Researcher: The target is a DUF1499 domain-containing protein from Bacillaceae.

Target sequence: MSKSYHGVKDGQLAECPNSPNCVSTQTEKSDKQMQPLPFTGDLAETRRRLKQILNDMDRTSIEMETDTYIHAIVTTKLLRFKDDIEFYLDEQEGLVHFRSASRVGYSDLGVNRKRMENISELYQRRNEEEKA

Starting minibinder: QEEENIKLAVEIFKKFLKNRPGGEEFFARIRQAVENKDDEELDKLYEEVYDAFKKLGFDDEDIVEIFMAVIFLIEAEQ

Folding the sequences together gives this model.
Amino acid sequence: MSKSYHGVKDGQLAECPNSPNCVSTQTEKSDKQMQPLPFTGDLAETRRRLKQILNDMDRTSIEMETDTYIHAIVTTKLLRFKDDIEFYLDEQEGLVHFRSASRVGYSDLGVNRKRMENISELYQRRNEEEKA
Amino acid sequence: QEEENIKLAVEIFKKFLKNRPGGEEFFARIRQAVENKDDEELDKLYEEVYDAFKKLGFDDEDIVEIFMAVIFLIEAEQ
């Protein structure tokens, strides 16, 4: 349970808790690990594409945005639980780091992982379409 | 409100169980998996009811949330 926070500290998103309702590209917990996404173009282009994906998602609101960070909240359809999606755009590595975590409960039936898998797929599909 | 939506989702799940053989045993399996924090068993239990809920006309998001409402209530009892 190290320091829980939203945002980026020393190039790091917050660590995931022990509960299964969190995934991250920067967690030391292997069962919660996901792979970061490559930039598409420069920093601004990468941020724009992530924002387009988030803005197309149901019940999703961007809460905060800087040049290198996006915080969005997803409100679930029936239960109205809040899940936090965070992106850290690491310009030096050309990598998009992310974290998706539920605010309440313990088990999430893989919802946070599935969400980030879907976002990753959409992100990669847009890259392929624009190259074409 | 959130509490009413959770109660409704649980009632949908309970009605579903009353209409199938072994419903009480199935609920007991869910309770045991929650108590043991057995995520692999919870995933299996979810998959066991998924197809039946799809045939009833629920979309994937509804089914996940109905099952999660049951998990949430059991967790609150502990």
């Amino acid at each position: 349970m190290s320091k829980s926070y939203h945002g980026v500290k020393d190039g790091q998103l917050a660590e995931c808790p022990n509960s299964p309702n969190c995934v991250s590209t920067q967690t030391e917990k292997s069962d919660k690990q996901m792979q970061p996404l490559p930039f598409t173009g420069d920093l601004a282009e990468t941020r724009r594409r992530l924002k387009q994906i988030l803005n197309d998602m149901d019940r999703t609101s961007i809460e905060m945005e800087t040049d290198t960070y996006i915080h969005a909240i997803v409100t679930t359809k029936l239960l109205r639980f809040k899940d936090d999606i965070e992106f850290y755009l690491d310009e030096q590595e050309g990598l998009v780091h992310f974290r998706s975590a539920s605010r309440v409960g313990y088990s999430d039936l893989g919802v946070n992982r599935k969400r980030m898998e879907n976002i990753s797929e959409l992100y990669q599909r847009r890259n392929e379409e624009e190259k074409a | 409100q959130e509490e009413e939506n959770i109660k409704l989702a649980v009632e949908i799940f309970k009605k579903f169980l009353k209409n199938r053989p072994g419903g009480e045993e199935f609920f007991a399996r869910i309770r045991q998996a929650v108590e043991n924090k057995d995520d692999e068993e919870l995933d299996k239990l979810y998959e066991e009811v998924y197809d039946a809920f799809k045939k009833l006309g629920f979309d994937d998001e509804d089914i996940v949330e109905i099952f999660m409402a049951v998990i949430f209530l059991i967790e609150a009892e502990q």

Modeller: The structures and binding effects here all come from computation, not measurement.

Researcher: In the binder's first helix, I6 packs against target F81. Is I6V predicted to be neutral?

Modeller: No, it's predicted to be beneficial, and becomes the baseline. Valine still meets F81. The shorter side chain may fit more comfortably, though the contacts don't explain the gain.

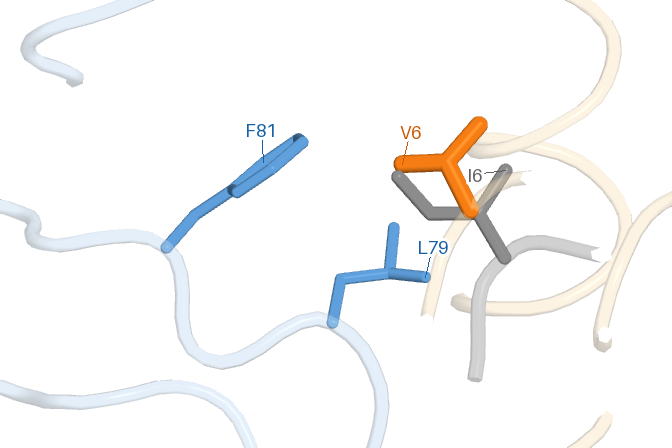
I6V near target L79 and F81, with the old side chain gray, the new one orange and target residues blue. These views use one predicted model apiece and draw its polar contacts as dashes; the text counts only contacts that most of the models share.

Researcher: E2, on the same helix, also rests on target F81. How does E2I change predicted affinity?

Modeller: It probably leaves it unchanged, so the baseline stands. Isoleucine keeps the contact, but extra hydrophobicity seems to add little so near the chain's end.

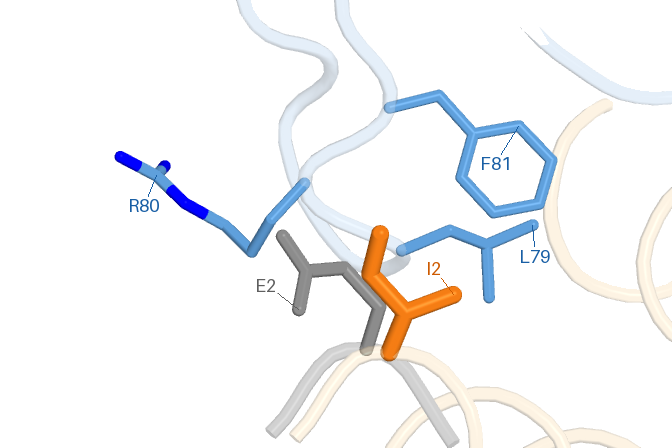
E2I near target L79, R80 and F81.

Researcher: Binder loop residues K37 and D59 respectively pack on target Y106 and form a salt bridge with target K77. E65, in helix 4, hydrogen-bonds to target T76 and the K77–L79 backbone. Does K37R+D59N+E65Q bind more tightly in the model?

Modeller: No, predicted binding is weaker. R37 keeps Y106, but N59 only grazes K77, and Q65 loses K77 while holding its other partners. Removing negative charge beside a lysine is a plausible cause, though no mutation is isolated.

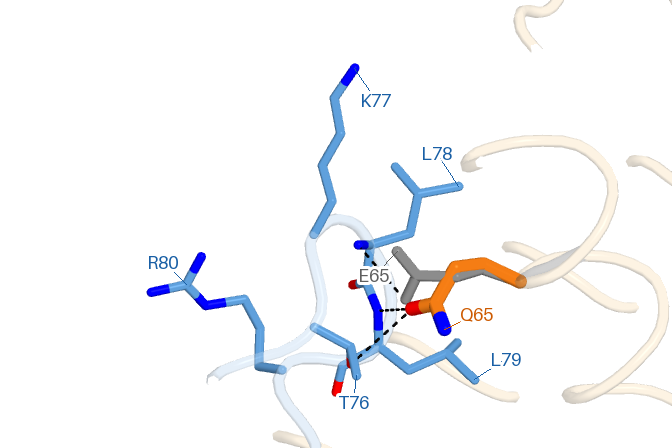
E65Q near target T76 through R80.

Researcher: D43, in helix 3, just brushes target L109. After D43E, is the binder expected to attach better?

Modeller: No, the prediction is about as before, and D43 stays. Glutamate also reaches target G110, but both contacts remain slight, probably too slight to matter.

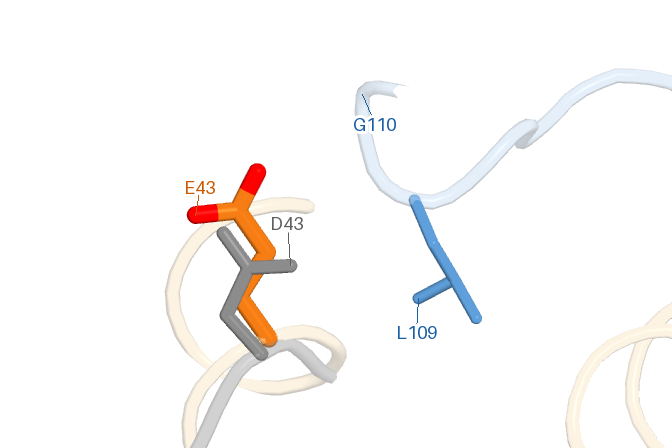
D43E near target L109 and G110.

Researcher: Binder E65 both packs and hydrogen-bonds along target T76–L79. Is E65A alone a neutral change in the model?

Modeller: No, it's predicted to be severely detrimental, with no reliable bound arrangement. Alanine's side chain cannot accept hydrogen bonds from backbone NH groups, which suggests the glutamate anchors the interface.

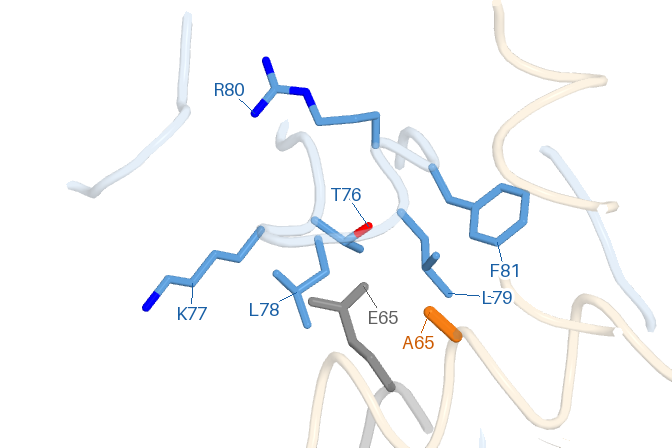
E65A near target T76 through F81.

Researcher: M68, in helix 4, lies against target D108 and L109. What does M68Y do to computed affinity?

Modeller: It probably lowers it. Tyrosine touches target L79, F81, S107 and D108 but leaves L109, and binder D39 loses target P20. The ring may be too bulky to sit where methionine does.

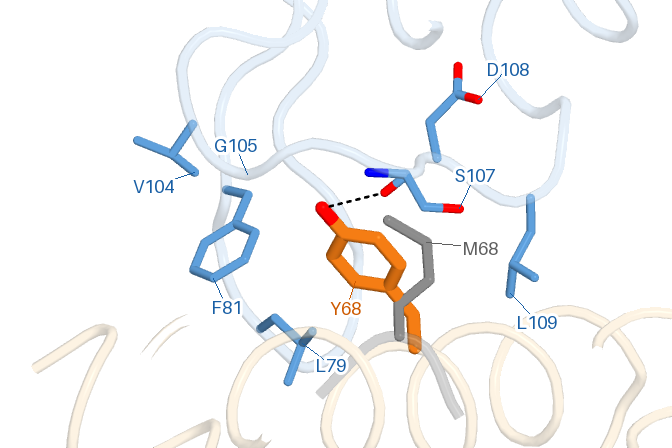
M68Y near target L79, F81, V104, G105 and S107–L109.

Researcher: Binder E2 touches target F81 and K37 touches target Y106. E75, in helix 4, packs on Y106 and hydrogen-bonds to the Y106–S107 backbone. Is E2Y+K37N+E75K predicted to bind more tightly than the baseline?

Modeller: No, predicted binding is much weaker. Y2 adds target L79, but N37 has no steady partner and K75 keeps only the packing. Other contacts shift too, with binder V6 leaving F81. Lysine cannot accept the backbone hydrogen bonds, which may contribute.

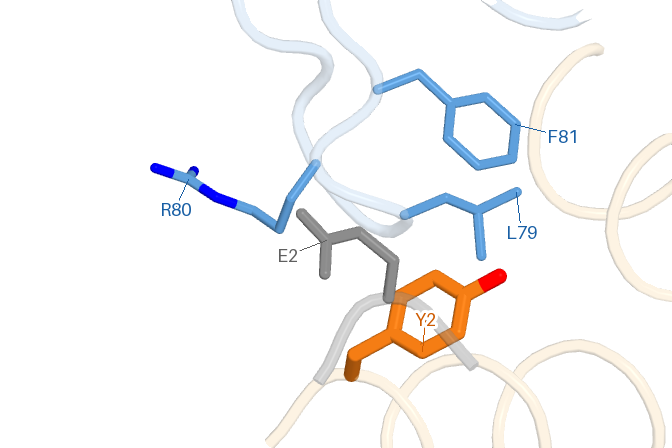
E2Y near target L79, R80 and F81.

Researcher: L42, in helix 3, lightly touches target S107 and L109. Does the modelled binder attach better with L42F?

Modeller: No, it's predicted to attach far less well. Phenylalanine packs on L109, but binder D62 and E65 lose their salt bridge and packing, respectively, with target K77, and E2 leaves target F81. The added bulk may push the binder out of register.

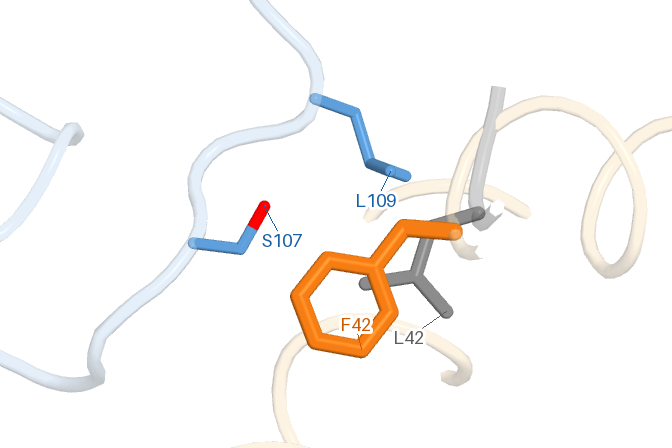
L42F near target S107 and L109.

Researcher: D39, also in helix 3, packs on target P20 and hydrogen-bonds to target S107. Is D39L neutral in the predictions?

Modeller: Yes, it's predicted neutral and isn't kept. Leucine retains P20, while the hydrogen bonds to S107 from both position 39 and binder E75 disappear. Nonpolar packing may offset that loss.

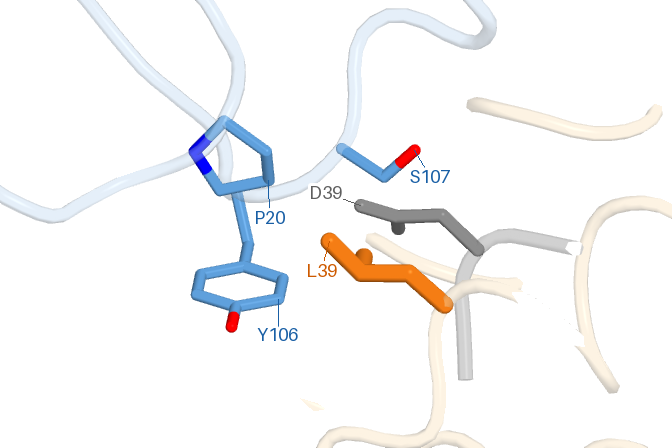
D39L near target P20, Y106 and S107.

Researcher: Back at binder M68, against target D108 and L109, how does M68L change predicted affinity?

Modeller: It probably raises it, and M68L joins I6V in the baseline. The partners are the same, so contacts alone don't explain it. Leucine is less flexible than methionine and less bulky than tyrosine, and may fit L109 better.

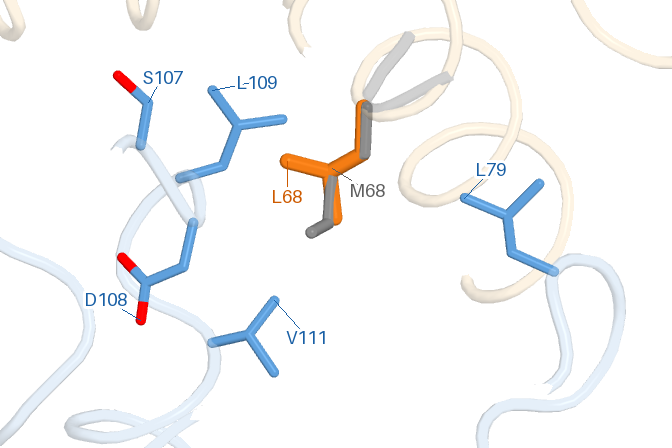
M68L near target L79, S107–L109 and V111.

Researcher: With binder L68 now packing on target D108 and L109, is L68P expected to bind more tightly?

Modeller: No, predicted binding is far weaker, and no convincing complex emerges. Proline lacks the backbone NH a helix needs, so it likely distorts helix 4, which carries much of the interface.

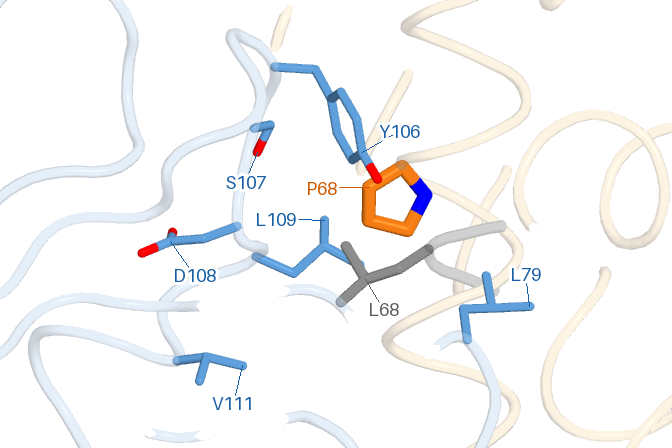
L68P near target L79, Y106–L109 and V111.

Researcher: Binder D39 now only skims target P20 and S107, L68 meets target D108 and L109, and E75 bonds to the target's Y106–S107 backbone. Does D39S+L68N+E75Q attach better in the model?

Modeller: No, it's predicted to attach much less well. S39 has no steady contact, N68 trades its packing for a hydrogen bond to the S107 backbone, and Q75 keeps only packing on Y106. Several contacts with target K77 also go. Losing both a hydrophobic side chain and an acid may be responsible, but their shares can't be separated.

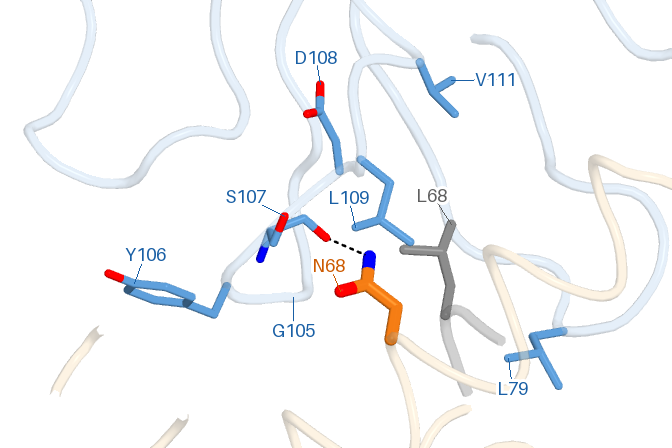
L68N near target L79, G105–L109 and V111.

Researcher: Binder E2 still rests on target F81. Is E2P a neutral change for predicted binding?

Modeller: Yes, it's predicted neutral, so E2 remains. Proline also touches F81. A helix's first turn probably tolerates it because the NH groups there have no helical partners anyway.

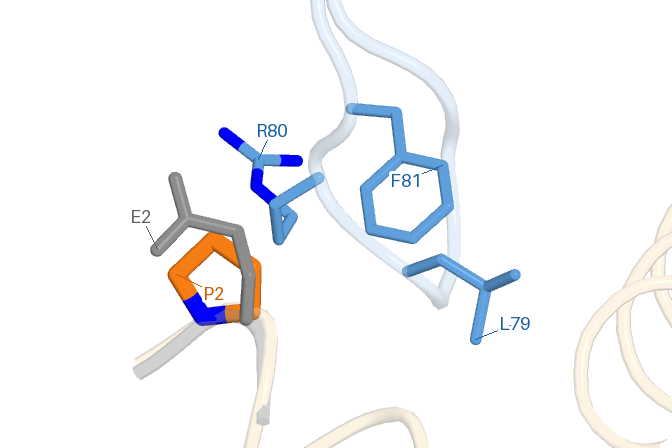
E2P near target L79, R80 and F81.

Researcher: A9, in helix 1, grazes target L79, and D39 grazes target P20 and S107. F72, in helix 4, packs on target F81, V104 and G105. How does A9E+D39T+F72Y change computed affinity?

Modeller: It probably raises it, and all three enter the baseline. E9 packs on target L78 and L79, T39 on P20, and Y72 keeps F81 and G105 but not V104. Binder Y46 also gains target L109. Fuller coverage of hydrophobic residues may explain it, though no single mutation can be credited.

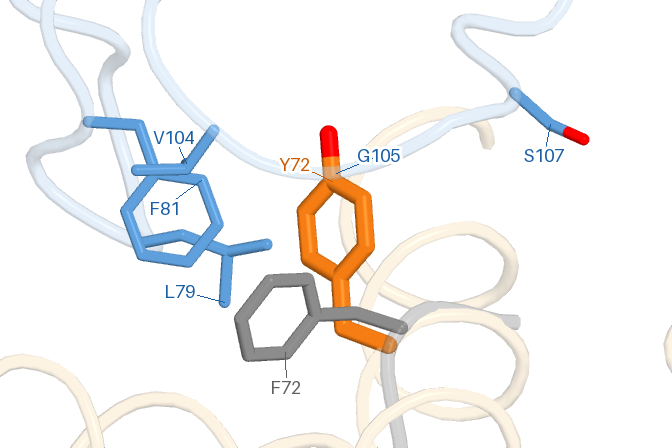
F72Y near target L79, F81, V104, G105 and S107.

Researcher: Binder L42 brushes target S107 and L109. In helix 4, E61 forms a salt bridge with target R59 and packs on target K77, while E65 bonds along target T76–L79. Is L42M+E61L+E65K predicted to bind more tightly?

Modeller: No, predicted binding is far weaker, without a dependable pose. The mutations remove acids and add positive charge beside R59 and K77. Given E65A, losing E65 might be enough by itself.

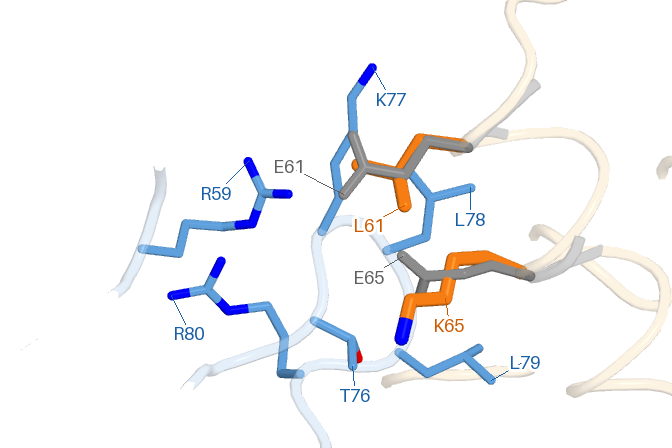
E65K and E61L, laid onto the earlier design's pose, near target R59 and T76–R80.

Researcher: Binder K37 and E75 both contact target Y106, and F67, in helix 4, packs on target L109. After K37P+F67H+E75D, is attachment expected to improve?

Modeller: No, it's expected to be far poorer, and the binder finds no trustworthy placement. Proline may reshape the loop, histidine is a more polar partner for L109, and aspartate may fall short of the target backbone. Any of these could contribute.

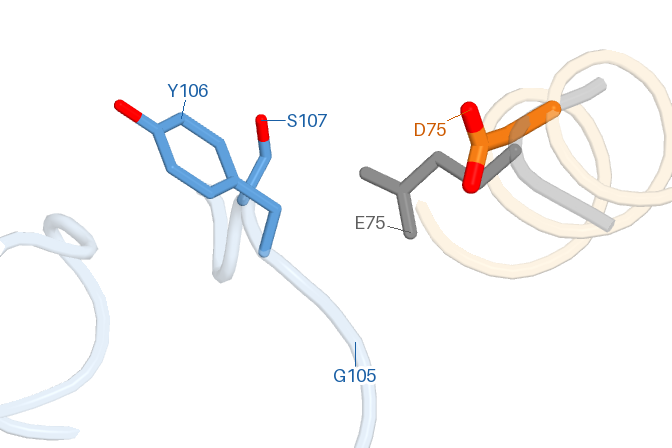
E75D, laid onto the earlier design's pose, near target G105, Y106 and S107.

Researcher: Binder E9 packs on target L78 and L79, D43 grazes target L109, and E75 bonds to the target's Y106–S107 backbone. Is E9I+D43F+E75A neutral in the model?

Modeller: No, it's predicted to be strongly detrimental. F43 packs on L109, but I9 keeps only L79, and A75 loses the hydrogen bonds and scarcely reaches Y106. Binder N5 also leaves L79, and T39 leaves target P20. The added hydrophobic groups apparently don't compensate.

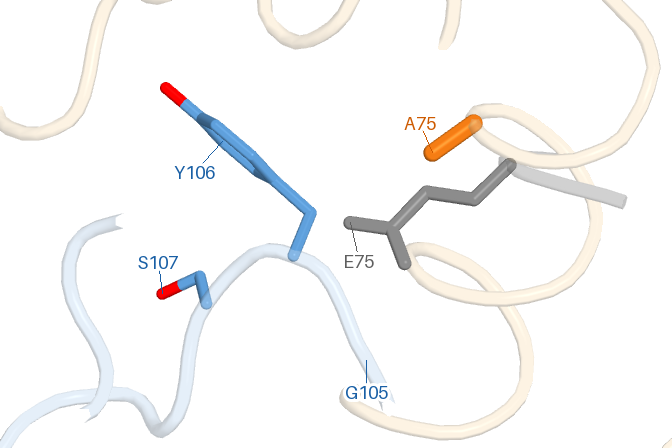
E75A near target G105, Y106 and S107.

Researcher: Which design is best overall?

Modeller: The one carrying I6V+A9E+D39T+M68L+F72Y. It is predicted to bind far better than the start, with a confidently modelled interface.

Final sequence: QEEENVKLEVEIFKKFLKNRPGGEEFFARIRQAVENKDTEELDKLYEEVYDAFKKLGFDDEDIVEIFLAVIYLIEAEQ

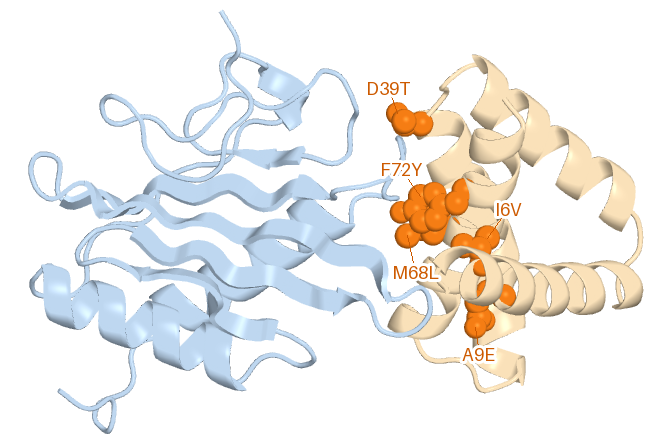
The final complex, with the target pale blue, the binder pale orange and side chains that differ from the start as orange spheres.

Researcher: What does this target want from a binder?

Modeller: The predictions favor a helix with glutamates that hydrogen-bond to the target's loop backbones: E65 at K77–L79 and E75 at Y106–S107. The case for E65 is firmer, since E75 only changes alongside other residues. Binder acids D59, E61 and D62 complement target K77 and R59.

Between the glutamates, the predictions favor well-fitted hydrophobic packing. Binder L68, with Y46, F67 and I71, covers target L109. On target F81 they favor valine at binder position 6, alongside an aromatic ring at 72, while binder N5, E9 and A69 meet target L79. Binder positions 2, 39 and 43 tolerate some variation.

The changes to avoid, by these predictions, are stripping the acids, putting aromatic bulk at binder positions 42 or 68, and placing proline within helix 4.